Fitting a minibinder to a PadR-family regulator

The surface this binder covers combines a helix bearing valines, tyrosines and positively charged side chains with the start of a second helix and a neighbouring lysine-rich strand. It belongs to a transcription regulator PadR N-terminal domain-containing protein from Thermoproteaceae, and the binder is an 83-residue helical miniprotein. All structures and binding changes described here are computed, not measured.

Target sequence: MRAYQRFKRCIGQGNLWLYVVSILNRRGPLHGYAIIQELRRLGFNVSSVYGYVLLKRMVADGVLVEVEEGGKKLYAPSERAVENFKKALEELQTLLRQLS

Starting binder: MSRKQRIINALVDYHMLALGPRMAGSKAARRRARRLVEEAFRLSESASEAIDIAVDMGLDAASRIDNEEGLREGEKLRKRLKA

The two are predicted to dock like this:
Amino acid sequence: MRAYQRFKRCIGQGNLWLYVVSILNRRGPLHGYAIIQELRRLGFNVSSVYGYVLLKRMVADGVLVEVEEGGKKLYAPSERAVENFKKALEELQTLLRQLS
Amino acid sequence: MSRKQRIINALVDYHMLALGPRMAGSKAARRRARRLVEEAFRLSESASEAIDIAVDMGLDAASRIDNEEGLREGEKLRKRLKA
Repeated sequence: MRAYQRFKRCIGQGNLWLYVVSILNRRGPLHGYAIIQELRRLGFNVSSVYGYVLLKRMVADGVLVEVEEGGKKLYAPSERAVENFKKALEELQTLLRQLS
Repeated sequence: MSRKQRIINALVDYHMLALGPRMAGSKAARRRARRLVEEAFRLSESASEAIDIAVDMGLDAASRIDNEEGLREGEKLRKRLKA
């Protein structure tokens, strides 16, 4: 059913930034390979190269920031992304109550 | 050879450096590296984006084995190719 598939995209592949921010909040800063592995573990279809494209675009969009540690490039959520992530979770809880 | 091909070759050479000396000379690893770099160009909206993606993949590979030379050379190459 198209409506259900549209819903699945909205809560998954179409908003991967939610899952990336969640991963980083839990584990701290990570390099790109580790983030991509975590997304695959959650069941998302993310190729290695496409994963790096997504991460670079999330940096450009202000969702992620690049952090350097010992010459290594890591990613962390921006302060705005953490704030918007918390708001998104609150909105999802409200929606669940409204729909149930 | 074209400018794009020279850039791709440089990025493949860098990726092999980032993988470390145990992978030096591996033709299979080099073929995989070339496929990954070429994919970065296909998926990117610009040469600048493709260069960033390819370098970032190499930096992660270098990081996984604590390859300090790979970390330094990656940032150097990024600056050179985007200059």

Each round makes one or two substitutions in the running best, which is initially the starting binder, and is compared with it.

Would the binder bind better or worse after R31→E?

Prediction: far worse. Binder R31, on helix 2, has no steady contact with the target, yet reversing its charge leaves no reliable bound arrangement. The contacts do not explain why.

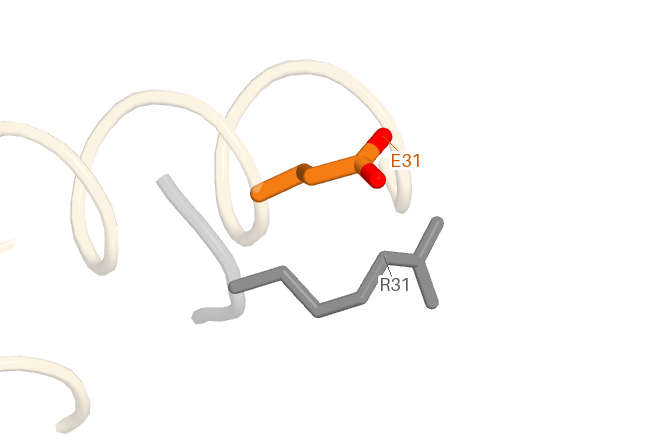
Binder R31→E, with the old side chain gray and the new one orange; target residues, blue in close-ups, are too distant to appear here. Here and below, any dashes link polar atoms that lie close in one sampled model; a bond that most other predictions lack is treated as absent in the text.

If you tried D60→Y, what would you anticipate for binding?

Prediction: a decline. Binder D60, on helix 3, hydrogen bonds to target Y52 and the backbone of target G32 and Y33. Tyrosine rests against target H31 and Y33 but makes none of those bonds. A small carboxylate suits the exposed backbone NH groups at the start of a helix, and a bulky ring probably cannot stand in for it.

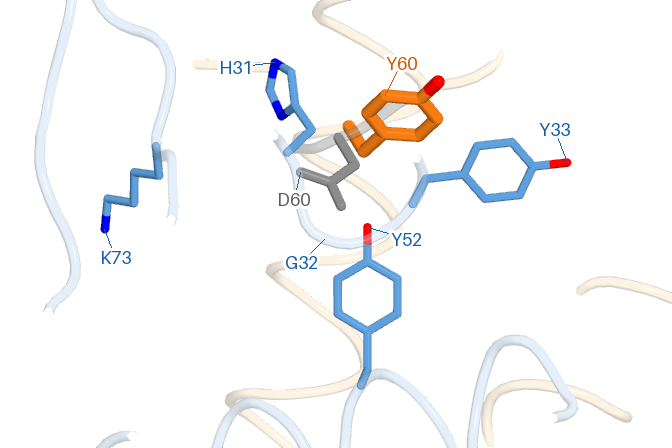
Binder D60→Y beside target H31, G32, Y33, Y52 and K73.

Does L36→F + R64→W favour binding or disfavour it?

Prediction: strongly disfavours it. Binder L36, on helix 2, touches target V49, while binder R64, on helix 3, lies against target Y33. With both made aromatic, no convincing complex emerges. Crowding is plausible, but either substitution could be responsible.

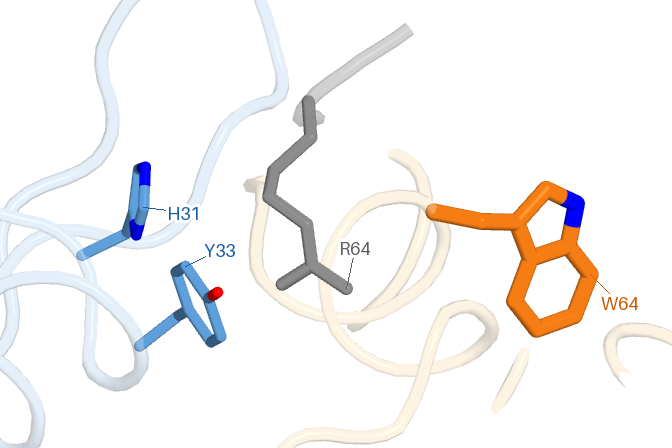
Binder R64→W, laid onto the earlier pose, near target H31 and Y33.

Would binding be better or worse after L43→V + L71→K?

Prediction: worse. Binder L43, on helix 2, nestles against target V49 and Y50 and makes a backbone hydrogen bond to target R57, whereas the shorter valine only grazes the surface. On helix 4, lysine loosens the contact that binder L71 makes with target G71. The salt bridge from binder D66 to target K72 also goes, and the cost cannot be divided between the substitutions.

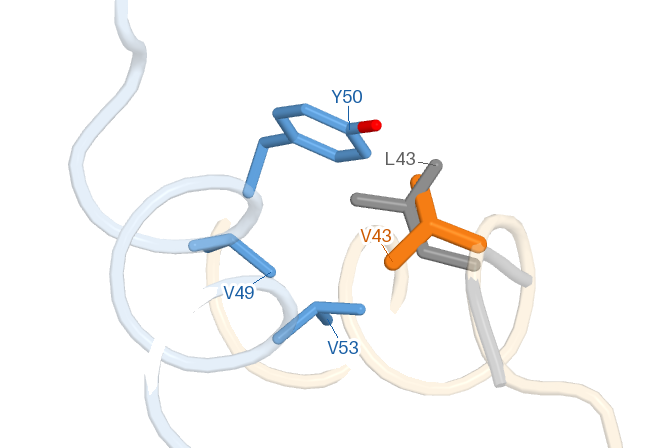
Binder L43→V beside target V49, Y50 and V53.

What would you expect for binding if you tried D52→S?

Prediction: a decline. Binder D52, on helix 3, forms a salt bridge with target K56. Serine offers a hydrogen bond instead, probably a poor exchange for a full negative charge, even though binder D56 picks up a bridge to that lysine.

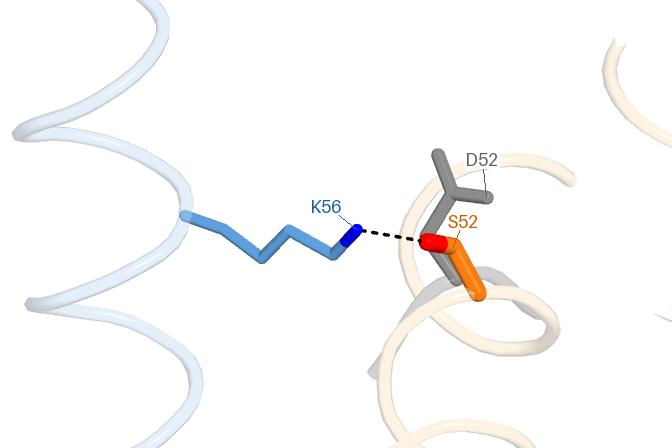
Binder D52→S next to target K56.

Does D52→F favour binding or disfavour it?

Prediction: disfavours it. Phenylalanine lies against target K56 but cannot pair with its charge, and binder L43 loses its backbone hydrogen bond to target R57. Simply touching the lysine seems to be insufficient.

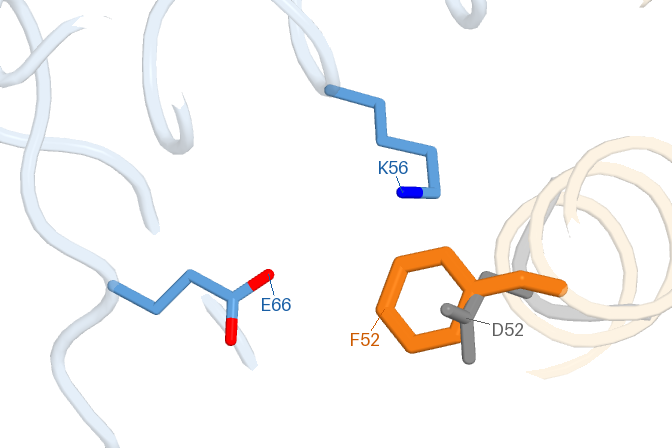
Binder D52→F with target K56 and E66.

Would the binder bind better or worse after I53→V + S63→A?

Prediction: better, and this pair of helix 3 substitutions enters the running best. The new valine keeps isoleucine's contacts with target Y52 and V53 but drops the one with target K56. Alanine touches target K72, as serine does, and binder D60 shifts its packing from target H31 to Y33. Smaller side chains may let the helix settle more comfortably, though neither can be credited alone.

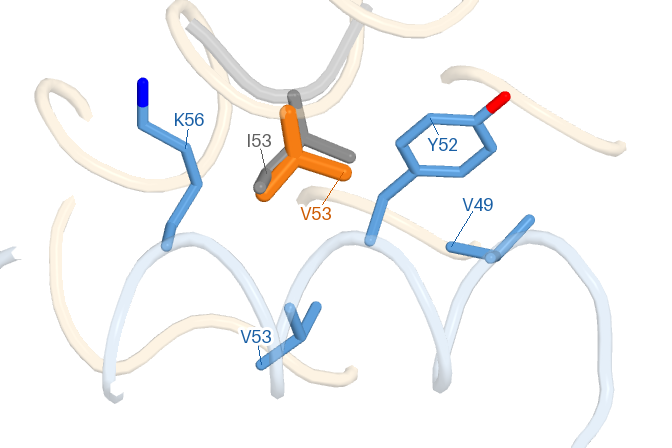
Binder I53→V among target V49, Y52, V53 and K56.

If you tried E45→R, what outcome would you anticipate?

Prediction: an improvement, so R45 is carried forward. Binder E45, in the loop between helices 2 and 3, forms a salt bridge with target R57. Arginine still lies against that residue but puts two positive charges together. Arginines can stack their flat ends, yet the contacts alone do not explain the gain.

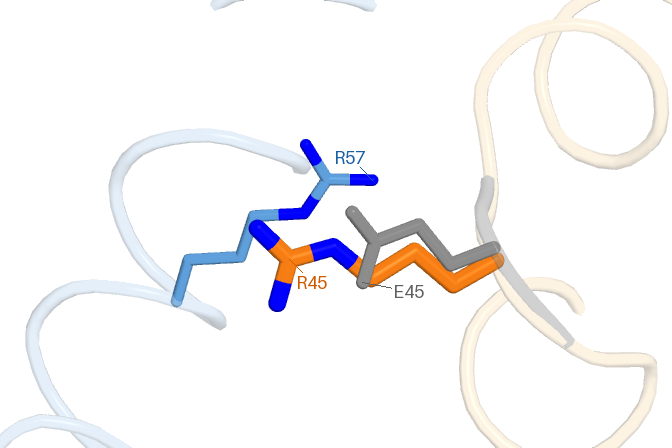
Binder E45→R next to target R57.

Is binding favoured or disfavoured by E39→N + S44→Y?

Prediction: strongly disfavoured. Binder E39, on helix 2, leans on target V49, and binder S44, in the following loop, just brushes target V53 and R57. The variant cannot be placed on the target with confidence. Tyrosine may be too large here, but losing glutamate's reach or charge could also matter.

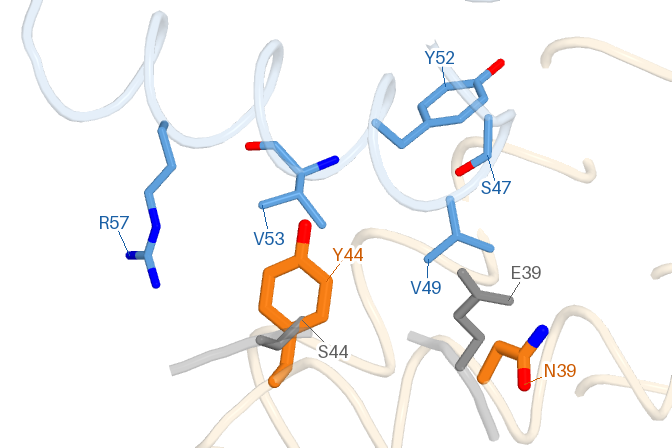
Binder E39→N + S44→Y with target S47, V49, Y52, V53 and R57.

Would binding be better or worse after D56→N?

Prediction: better, and N56 joins the running best. Binder D56, on helix 3, bridges to target K56 and K73 but also sits near the negative target E66. Neutral asparagine gives up those bridges and rests against target K73. Meanwhile, binder D52 gains a salt bridge to target K56, and binder L71 gains contact with target G71. Relief from repulsion may outweigh the lost attractions.

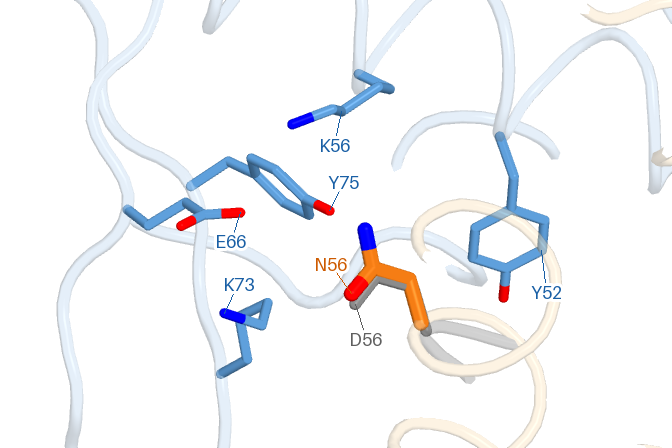
Binder D56→N among target Y52, K56, E66, K73 and Y75.

What would you anticipate if you tried L43→K + R45→F?

Prediction: a large decline. The variant has no dependable binding pose. Lysine brings a charge to where binder L43 meets target V49 and Y50, and phenylalanine replaces the loop arginine beside target R57. A charge on that nonpolar patch is a likely problem, though it is not tested separately.

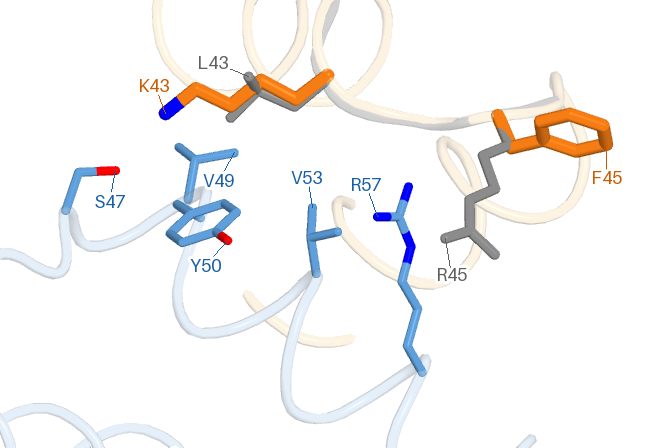
Binder L43→K + R45→F, laid onto the earlier pose, with target S47, V49, Y50, V53 and R57.

Does L36→Q favour binding or disfavour it?

Prediction: neither, it seems, and the running best keeps leucine. Glutamine preserves the contact with target V49, although binder L43 loses its own contact with that valine. Binder position 36 apparently tolerates a polar side chain.

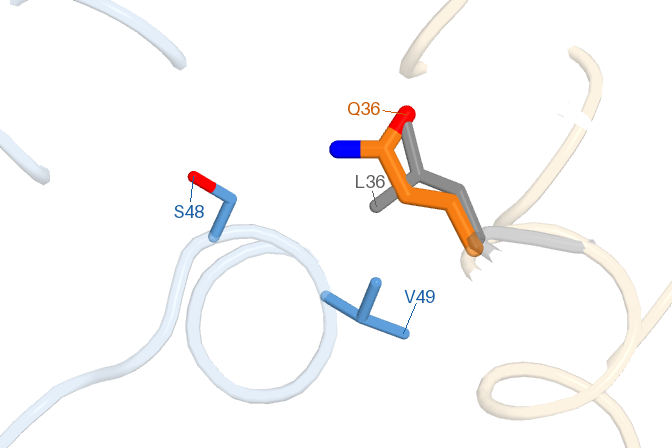
Binder L36→Q near target S48 and V49.

Would the binder bind better or worse after D60→L?

Prediction: far worse. No credible complex remains. Leucine branches much as aspartate does, but its side chain cannot hydrogen bond to target Y52 or the backbone of target G32 and Y33. Together with the tyrosine round, this suggests that the site depends on polar bonding.

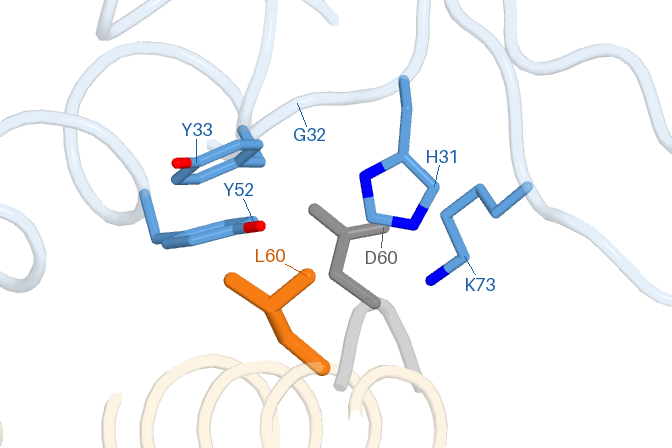
Binder D60→L beside target H31, G32, Y33, Y52 and K73.

If you tried L36→M, what would you expect?

Prediction: essentially no change, so leucine stays. Methionine also reaches target V49. Elsewhere, binder M57 gains contact with target S48, while binder L71 slips off target G71. Several medium-sized side chains seem able to serve at binder position 36.

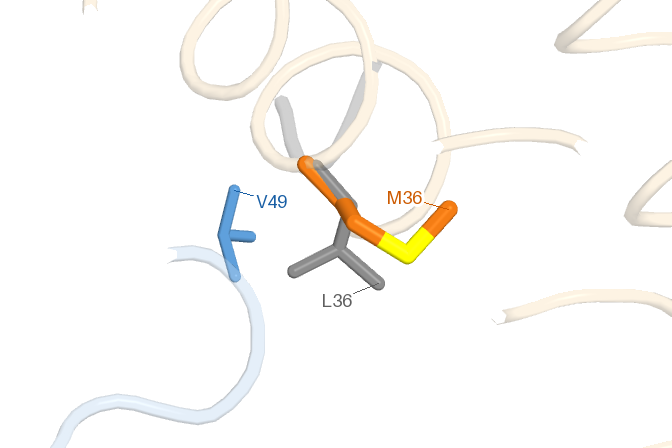
Binder L36→M next to target V49.

Does D52→E favour binding or disfavour it?

Prediction: disfavours it. Glutamate keeps the charge and still touches target K56, but the salt bridge disappears, as does the contact between binder N56 and target K73. Serine, phenylalanine and glutamate all lose this bridge, suggesting that it takes both aspartate's charge and its length.

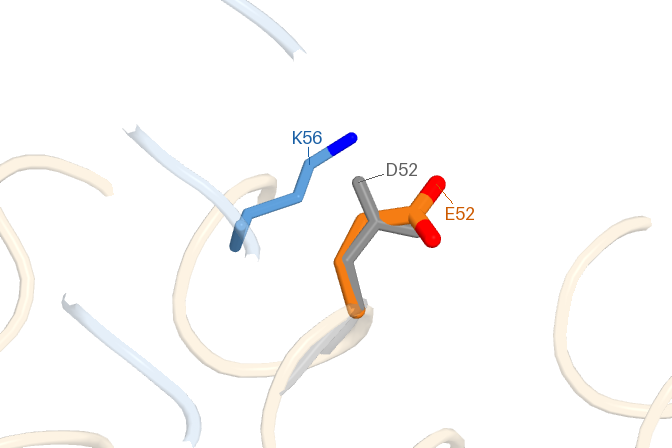
Binder D52→E next to target K56.

Would binding be better or worse after E49→D + L71→I?

Prediction: worse. Binder E49, on helix 3, forms a salt bridge with target R57, but the shorter aspartate pairs with target K56 instead. Target R57 also loses its hydrogen bond with binder L43 and its packing with binder R45. Isoleucine only skims target G71 and K72, so either substitution may contribute.

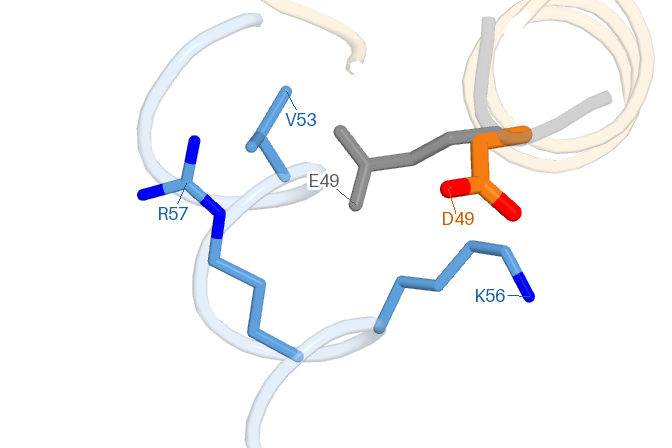
Binder E49→D with target V53, K56 and R57.

The best design overall carries E45→R + I53→V + D56→N + S63→A and is predicted to bind far better than the starting binder.

Final sequence: MSRKQRIINALVDYHMLALGPRMAGSKAARRRARRLVEEAFRLSRSASEAIDVAVNMGLDAAARIDNEEGLREGEKLRKRLKA

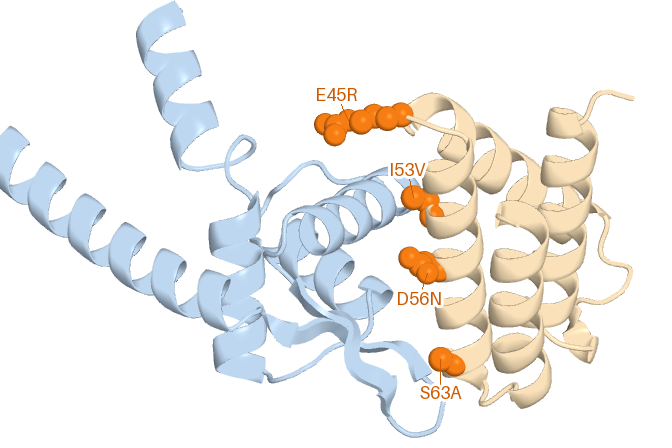
The whole final complex, with the target pale blue, the binder pale orange and the side chains that differ from the start as orange spheres.

Against this target, the predictions favour precisely placed acids on binder helix 3: D60 for target Y52 and the backbone of target G32 and Y33, D52 for target K56, and probably E49 for target R57. Negative charge is not preferred everywhere, however. Binder position 56 does better with neutral asparagine near target E66, and binder position 45 with arginine.

The favoured design covers the target's valines and tyrosines with binder L43, V53 and M57, and pairs that small valine with alanine at 63. Binder position 36 accepts leucine, glutamine or methionine. The predictions argue against replacing binder D52 or D60, or reversing the charge of binder R31. With less certainty, since these substitutions come in pairs, they also discourage shortening or charging binder L43, replacing binder L71, and adding aromatic bulk around the interface.